# Mutational analysis of a nanobody against a DUF4426 domain-containing protein

The target was a DUF4426 domain-containing protein from Porticoccaceae, with the sequence: MKNKANWSCLGLLIAALWSAHGAWAEDRPFREFGDYRVYYSAFNSSFVDPDIAATYEIVRGRDRGLINIAVVPMGTMGGRPAQVSGHVSNIFAQRQKLDFFEVREGDAVYYLAPFRFEHEDSLTFNVTVKPAPDLPSYTLSFQKTFYRDR

The starting nanobody, numbered sequentially rather than by an antibody scheme, was: QVQLQESGGGLVQAGGSLRLSCAASGRTSSLNVMGWFRQAPGKEREFVAAIRLRSGTTYDADSVKGRFAISRDNAKNTVYLQMNSLKPEDTAVYYCAAWLIRPSVGDDTITSYWGQGTQVTVSS

Here is the predicted structure of the unmutated complex.
């Protein structure tokens, strides 16, 4: 006879493993600094939510990109206010300052900065984050190539 | 795993010409871009010219536009910088550079390779 406890325990164990693996396999890149995760992404301006673009007067275009930084305390899902600054450079050493502004969505916040790119620009982003006034600044760097026809 | 060897530098009179060469060796088949930077004494290194190896698209700094031309010979894994109408302010060490770009989810990898440099001196 199938033991009712054994079958139930097996199903529960499998579900827990799938849930844990799914949560840890999230594609969103981050760097850990102390008790914070700093999530980062850069994308064409066409991917920004139209309501966000209208609210924050974001210029969208084929040669316009946005970088998103979220400073998230460990064990939470929402970004918190932080100081965020940085620059972006191409492989030809031409630099642009990243002028970050805060975006609020409910109790969560994140930071956007516009940048321009040429077709097939391979860009290096250098970002400095100060998660709280009493904590040191942390730096991160990442790279992405942008295409004007995408 | 990519090595760059520059050649063709030297001393030339103002108004003259030189052709620099940069030969790439090693795992070169995945290189995306090759180009040239220069550094004069007391100045920051500056971009000169670059070429995308697959498409042949070229890029020139404003300071050299119309005077310098970059070209490639993919069979030899070599790029050339033809420098014409040379001026004393073109005097610098010229560095070859190459970039390998590997797309990835959320974050690309850009690896740069640099040569040792070749001196170009333009006398007035």
């Amino acid at each position: 006879m199938k033991n009712k406890a054994n079958w139930s325990c097996l199903g529960l164990l499998i579900a827990a493993l799938w849930s844990a693996h799914g949560a840890w396999a999230e594609d969103r890149p981050f760097r850990e600094f102390g008790d914070y995760r700093v999530y980062y992404s850069a994308f064409n301006s066409s991917f920004v939510d139209p309501d966000i673009a209208a609210t924050y007067e974001i210029v969208r275009g084929r040669d316009r990109g946005l970088i998103n930084i979220a400073v998230v305390p460990m064990g939470t899902m929402g970004g918190r206010p932080a100081q965020v600054s940085g620059h972006v450079s191409n492989i030809f050493a031409q630099r642009q300052k990243l002028d970050f502004f805060e975006v609020r969505e409910g109790d969560a916040v994140y930071y956007l900065a516009p940048f321009r790119f040429e077709h097939e620009d391979s860009l290096t982003f250098n970002v400095t984050v100060k998660p709280a006034p009493d904590l040191p600044s942390y730096t991160l760097s990442f790279q992405k190539t942008f295409y004007r026809d995408r | 795993q990519v090595q760059l060897q520059e050649s063709g530098g030297g001393l030339v009179q103002a108004g003259g010409s030189l052709r620099l060469s940069c030969a790439a060796s090693g795992r070169t088949s995945s290189l995306n871009v090759m180009g040239w930077f220069r550094q004069a004494p007391g100045k920051e290194r500056e971009f000169v010219a670059a070429i995308r190896l697959r498409s042949g698209t070229t890029y020139d700094a404003d300071s050299v536009k119309g005077r310098f031309a970059i070209s490639r010979d993919n069979a030899k894994n070599t790029v050339y910088l033809q420098m014409n109408s040379l001026k004393p302010e073109d005097t610098a060490v010229y560095y070859c550079a190459a970039w390998l770009i590997r797309p990835s989810v959320g974050d690309d990898t850009i690896t740069s390779y640099w040569g040792q440099g070749t001196q170009v001196t333009v006398s007035s």

All structures and binding effects described here were predicted by computation, and none was measured in the laboratory.

## CDR3, CDR2 and the polar contacts

The first mutant combined A50L with D107E, and its predicted effect on binding was strongly unfavorable relative to the starting design. Ala50, in CDR2, had rested against target Phe92. Asp107, in CDR3, had formed a salt bridge with target Arg31, lain against Phe142 and hydrogen-bonded to the backbone of Gln143. The mutant could not be placed reliably on the target, so its new contacts were unknown. Leucine may have crowded Phe92, or the longer glutamate may have disturbed the polar contacts, but the two mutations could not be separated. The starting design remained the running best.

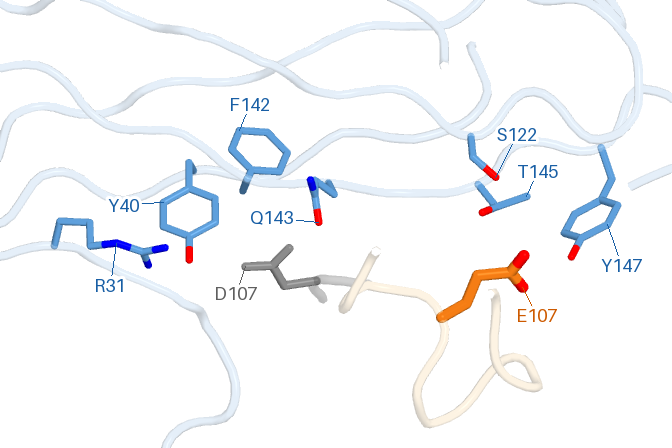
D107E, overlaid on the earlier pose, with the old side chain in gray, the new one in orange and target residues, including Arg31, Phe142 and Gln143, in blue. In every panel, a dashed line is a polar contact in that particular model; the description keeps to bonds found in a majority of the models.

Per the model, the single mutation D108N probably lowered affinity for the target sharply. Asp108, in CDR3, had paired its backbone with that of Gln143 in a target strand, packed against Gln143 and Lys144, and hydrogen-bonded to both the backbone and the side chain of Thr145. No dependable complex emerged with asparagine. Because the amide nearly preserved the shape of aspartate, the loss suggested a need for the carboxylate itself, a stronger hydrogen-bond acceptor whose charge may also have suited the neighboring target lysine.

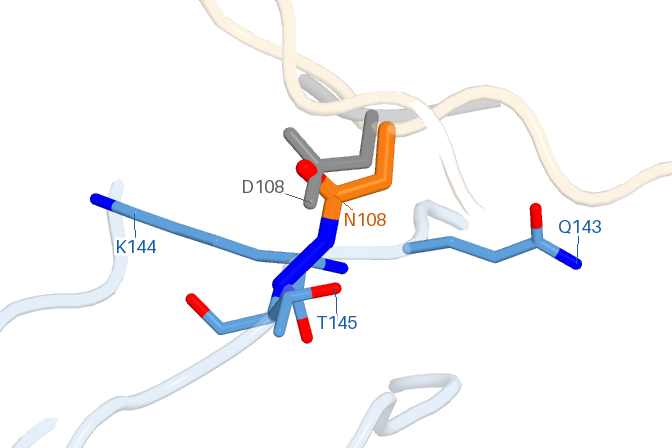
D108N beside target Gln143, Lys144 and Thr145.

The mutant carrying R52D and W99A was predicted to be a far worse binder. Arg52, in CDR2, had lain against target Glu120, forming a salt bridge with its side chain and a hydrogen bond with its backbone, while Trp99 in CDR3 had covered target Ile91. The mutant's binding mode was unresolved. An acid facing Glu120 would be expected to repel it, and alanine removed most of the nonpolar surface offered to Ile91, so either mutation could have been responsible.

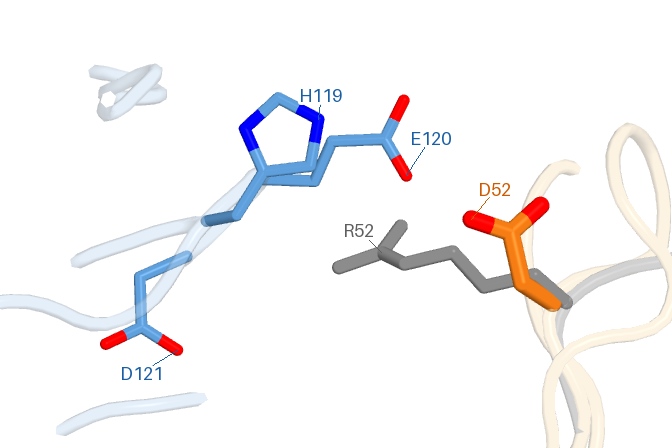
R52D, overlaid on the earlier pose, with target His119, Glu120 and Asp121.

The computed effect of V105G was strongly favorable for binding. Val105, in CDR3, had only grazed target Asp27, and glycine made no persistent contact. Nearby, binder Asp107 lost its hydrogen bond to the backbone of target Gln143, although in the resulting design it hydrogen-bonded to target Tyr40. These contacts did not readily explain so large a gain. One possibility was that glycine allowed a loop conformation that the branched valine had hindered. V105G was carried forward as the running best.

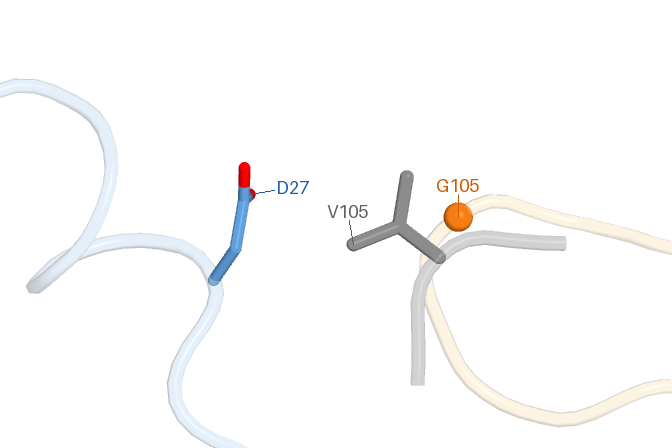
V105G with target Asp27.

## Around the target's Ile91–Phe92 loop

According to the model, I110E probably reduced affinity greatly. Ile110, in CDR3, had nestled against target Ile91, Ser122 and Gln143, with its backbone hydrogen-bonded to Gln143. The glutamate mutant had no well-defined position on the target. Since glutamate could in principle have kept the backbone bond, the likelier cost was placing a charge where a nonpolar side chain had been sheltered from water.

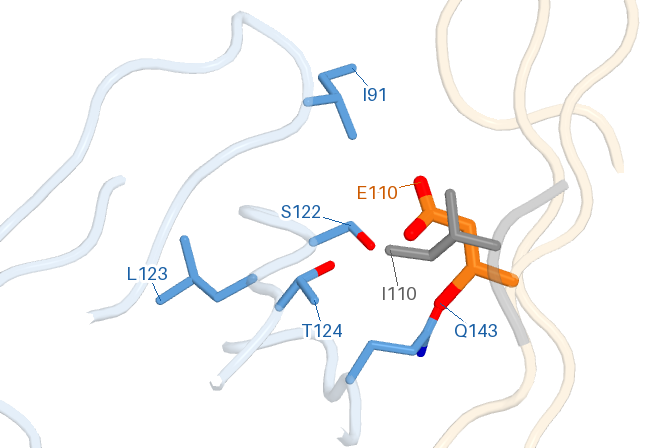
I110E among target Ile91, Ser122 and Gln143.

Combining A50L, Y59F and D107Y gave what was predicted to be a much poorer binder. Ala50 and Tyr59 of CDR2 had both contacted target Phe92, and binder Asp107 had engaged target Arg31, Tyr40 and Phe142. No trustworthy arrangement was obtained for the new side chains. A50L had now appeared in two unfavorable mutants, consistent with limited room beside Phe92, but both also altered binder position 107. Here, exchanging that small acid for a bulky aromatic ring was an equally plausible cause, and the loss of the Tyr59 hydroxyl could not be assessed separately.

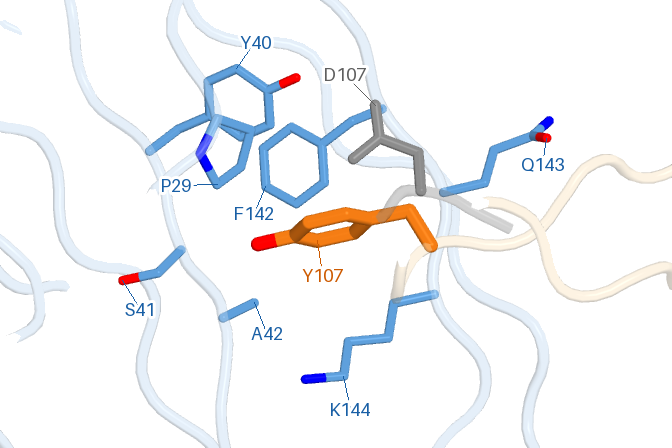
D107Y near target Tyr40, Phe142 and Gln143.

For V33I, R52H and T109V together, the predicted effect was highly unfavorable for binding. In CDR1, Val33 had touched target Ile91, whereas Ile33 met Phe92. Binder His52 still lay against target Glu120 and hydrogen-bonded to it, but lacked the salt bridge and backbone bond made by arginine. In CDR3, Val109 gave up the marginal contact of Thr109 with target Gln143.

The changes extended beyond the mutated sites. Binder Phe47 gained contact with target Gln94, and binder Thr57 and Tyr59 with target Glu118. Meanwhile, binder Phe37 left target Phe92, and binder Asp107 lost its bonds to target Arg31 and Tyr40. The nanobody appeared to have shifted into a poorer fit, although no single mutation could be blamed.

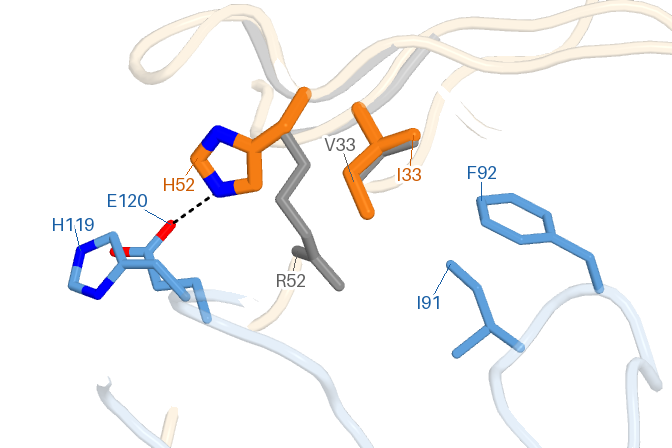
R52H and V33I with target Ile91, Phe92 and Glu120, the old binder overlaid on the new pose.

The model indicated that I110D probably weakened affinity severely. The packing of binder Ile110 against target Ile91, Ser122 and Gln143 gave way to a complex too uncertain to interpret. Aspartate and glutamate had thus fared alike, which implicated their charge or the loss of nonpolar surface more than their length.

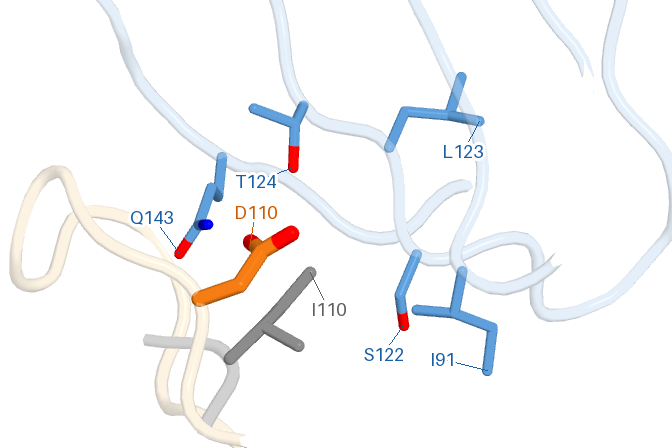
I110D, overlaid on the earlier pose, with target Ile91, Ser122 and Gln143.

The mutant with W99I and S104G was, by prediction, a far weaker binder. Binder Ile99 still contacted target Ile91, as tryptophan had, and position 104 in CDR3 made no lasting contact as either serine or glycine. The contacts therefore left the decline unexplained. The broad indole ring may have covered Ile91 or supported CDR3 better than isoleucine could, or the added glycine may have loosened the loop.

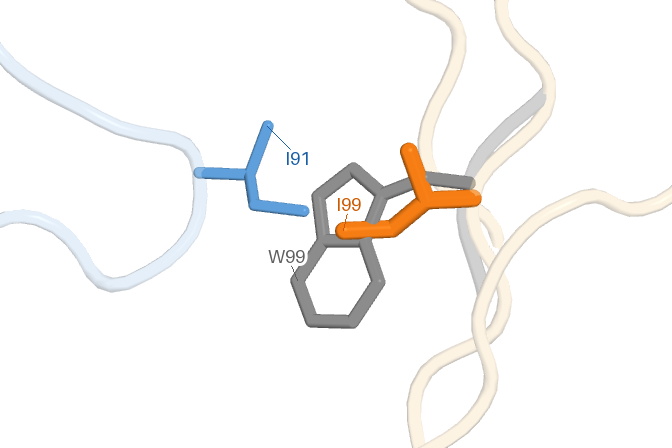
W99I against target Ile91.

## The middle of CDR3 and its flanks

The predicted effect of G106N was neutral for binding. Binder Gly106 had no stable partner, whereas Asn106 leaned on target Pro29 and hydrogen-bonded to target Lys144. The added contacts brought no evident benefit, perhaps because an exposed hydrogen bond merely replaced bonds to water. The V105G design remained the running best.

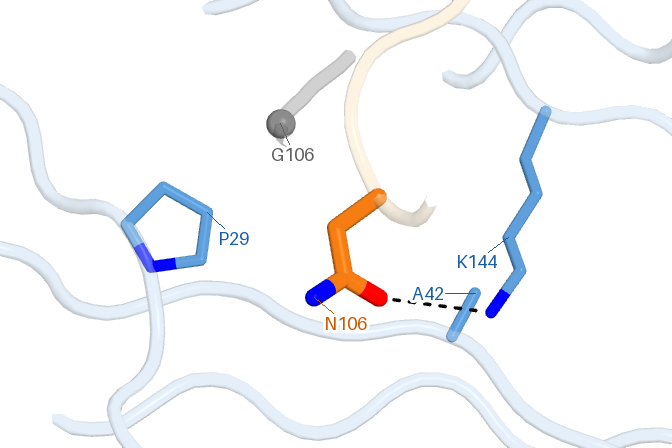
G106N with target Pro29, Ala42 and Lys144, the old binder overlaid on the new pose.

Per the model, pairing W99I with G106N probably lowered affinity. Binder Ile99 again kept the contact with target Ile91, and Asn106 reached target Pro29, this time without bonding to Lys144. As G106N alone had been about neutral, the comparison pointed to W99I. Touching Ile91 was apparently not enough, and the size or shape of tryptophan seemed to matter.

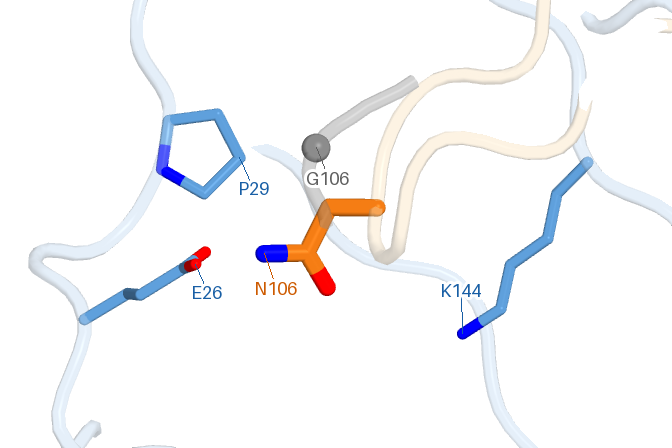
G106N near target Glu26, Pro29 and Lys144.

The mutant bearing P103K, S104G and D107E was predicted to be a better binder. Where binder Pro103 had lacked a steady contact, Lys103 hydrogen-bonded to target Tyr147, while position 104 stayed unengaged. Binder Glu107 kept the hydrogen bond to target Tyr40 and the contact with Phe142, and it also packed against Tyr40, but the salt bridge to Arg31 was gone. Binder Asp108 no longer packed against target Gln143, though their backbones stayed paired.

The longer reach of lysine or glutamate may have helped, as may a change in loop shape, but the credit could not be divided. The result did suggest that the Arg31 salt bridge was dispensable and, since D107E and S104G were tolerated here, cast more suspicion on their earlier partners, A50L and W99I. All three mutations joined V105G in the running best.

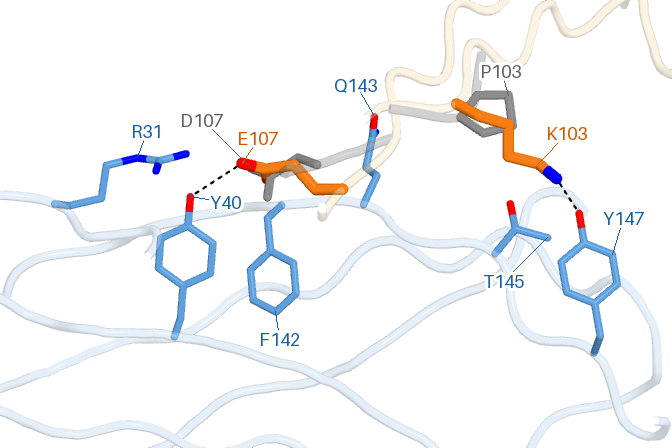
D107E and P103K with target Arg31, Tyr40, Phe142 and Tyr147.

The modeled effect of I101V with I110Y was strongly unfavorable for binding. Both CDR3 isoleucines had contacted target Ser122, and Ile110 had also met Ile91 and Gln143. No convincing bound structure was found for the mutant. Tyrosine may have been too large for the space occupied by Ile110, while valine may have fallen short of Ser122.

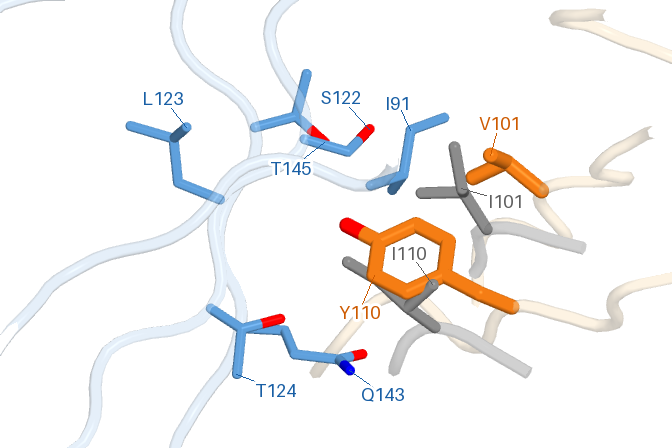
I110Y and I101V around target Ile91, Ser122 and Gln143.

## CDR2 beside target Phe92

In the model, Y59K together with L100I probably boosted affinity for the target. Lys59 in CDR2 preserved the contact that tyrosine had made with target Phe92 and added a salt bridge to target Glu118. Position 100 in CDR3 had no consistent contact before or after. Lysine plausibly suited its site because its hydrocarbon stem could lie against the ring while its charged tip reached the acid, although an indirect contribution from L100I could not be excluded. Both mutations were carried into the running best.

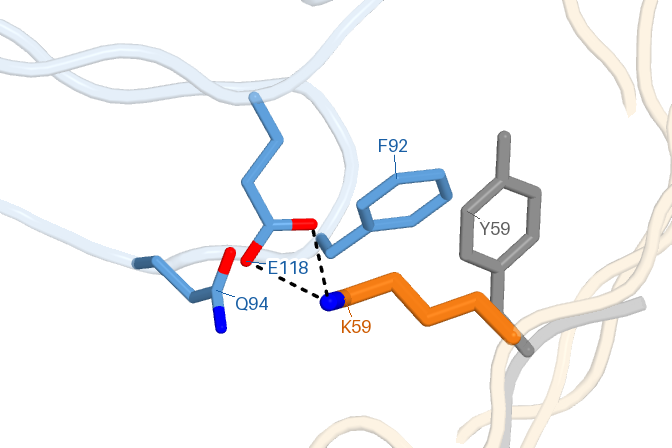
Y59K with target Phe92, Gln94 and Glu118.

## CDR3 along the target's Gln143–Thr145 strand

D108K yielded a much worse predicted binder. In the running best, binder Asp108 had paired with the backbone of target Gln143, rested against Lys144 and hydrogen-bonded to Thr145. With lysine, the nanobody could not be positioned with any certainty. A long, positive side chain could not accept hydrogen bonds from Thr145 and may also have been repelled by Lys144.

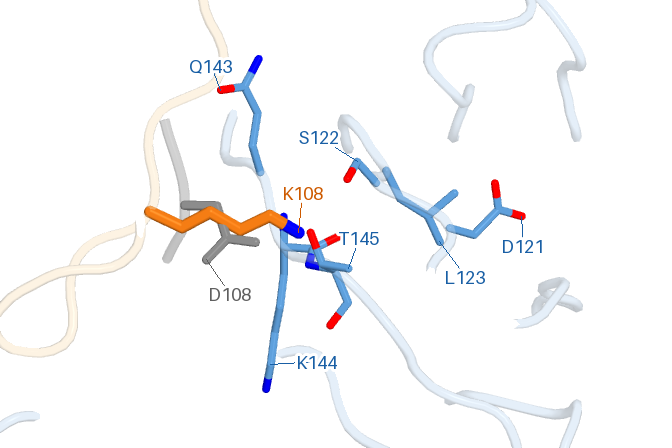
D108K, overlaid on the earlier pose, with target Gln143, Lys144 and Thr145.

The computed effect of D108V was very unfavorable for binding. Binder Val108 lay against target Gln143 and Lys144, but the backbone pairing and the hydrogen bonds to Thr145 had disappeared. Binder Glu107 also lost its hold on target Tyr40, and binder Ile110 left target Ser122. New contacts from binder Val33 and Trp99 to target Phe92 did not compensate. This pattern suggested that the bonds made by aspartate also held the neighboring CDR3 residues in place.

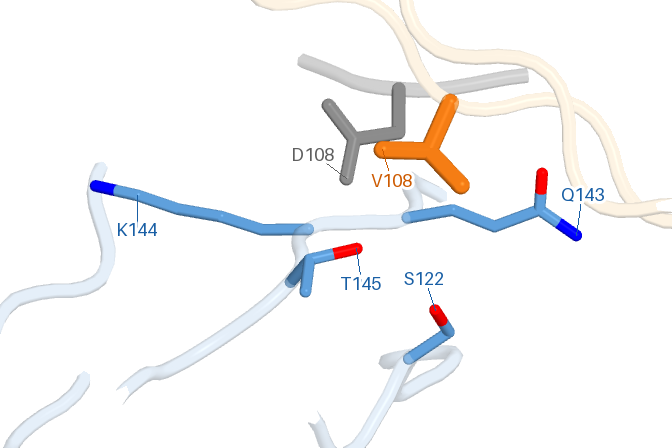
D108V beside target Ser122, Gln143, Lys144 and Thr145.

According to the model, the combination of K59P, W99Y and D108Y probably caused a large drop in affinity. Binder Lys59 had engaged target Phe92 and Glu118, Trp99 had covered target Ile91, and Asp108 had bonded to the target strand. The mutant's orientation was too uncertain to show what replaced these contacts. Losing aspartate may have sufficed, given the single mutants at that position, but proline also removed the charge facing Glu118, and tyrosine offered Ile91 a smaller ring.

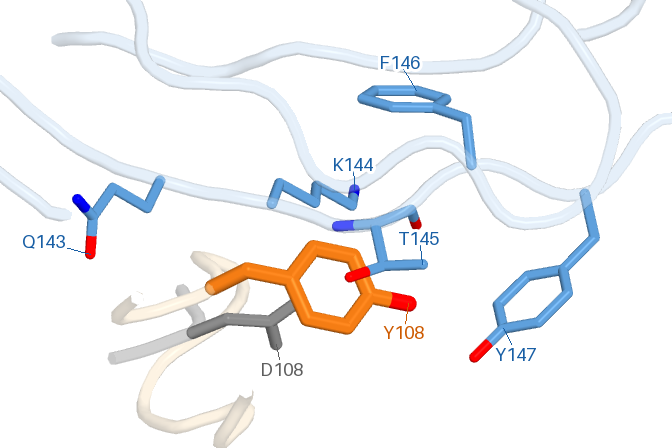
D108Y, overlaid on the earlier pose, along target Gln143 to Tyr147.

The mutant with I101Y and I110P was predicted to be a far poorer binder. The packing of the two binder isoleucines around target Ser122 had no interpretable counterpart, as no reliable complex was obtained. Proline, with its constrained backbone and lack of an amide hydrogen, may have disrupted the backbone bond to target Gln143 as well as the fit against Ile91. Tyrosine may in turn have crowded Ser122. The running best was unchanged.

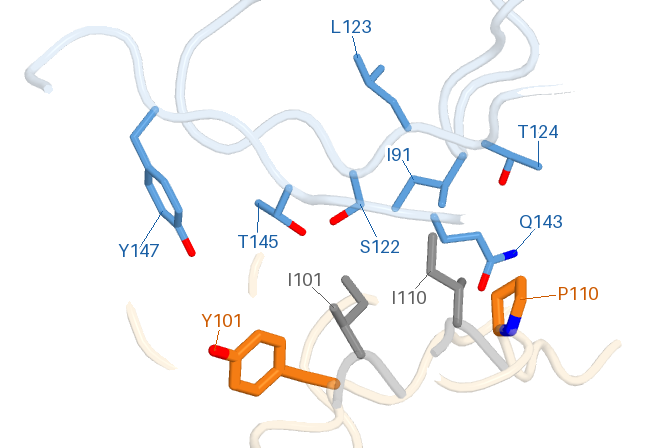
I110P and I101Y, overlaid on the earlier pose, with target Ile91, Ser122 and Gln143.

## The interface as a whole

The best design overall carried Y59K, L100I, P103K, S104G, V105G and D107E. It was predicted to bind far better than the starting nanobody, and its interface was modeled with confidence.

Its sequence was: QVQLQESGGGLVQAGGSLRLSCAASGRTSSLNVMGWFRQAPGKEREFVAAIRLRSGTTKDADSVKGRFAISRDNAKNTVYLQMNSLKPEDTAVYYCAAWIIRKGGGEDTITSYWGQGTQVTVSS

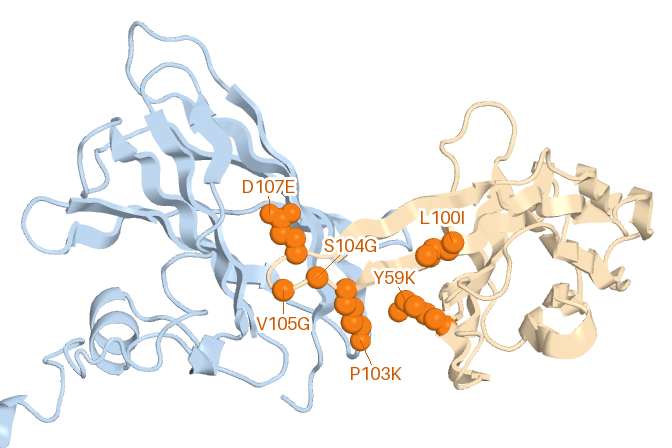
The whole final complex, with the target in pale blue, the binder in pale orange and the side chains that differ from the start as orange spheres.

The predictions favored a binder whose CDR3 was hydrogen-bonded along the target's Gln143–Thr145 strand. The clearest preferences were for aspartate at binder position 108, where even asparagine was a poor substitute, and for nonpolar isoleucine at 110. Around the target's hydrophobic loop, the favored design kept Val33 and the large ring of Trp99 against Ile91, and framework Phe37 and Phe47 with the small Ala50 against Phe92. It also kept Ile101 against target Ser122.

At the edges, the predictions favored positive binder residues opposite target acids, with Arg52 facing Glu120 and Lys59 facing Glu118, together with hydrogen bonds from Lys103 to target Tyr147 and from Glu107 to target Tyr40. These preferences rested on combined mutations and were less certain than that for glycine at binder position 105, which helped on its own without a steady contact. The predictions argued against replacing Asp108, putting an acid at 110 or shrinking Trp99 and, more tentatively, against added bulk at 50 or 101 and tyrosine or proline at 110.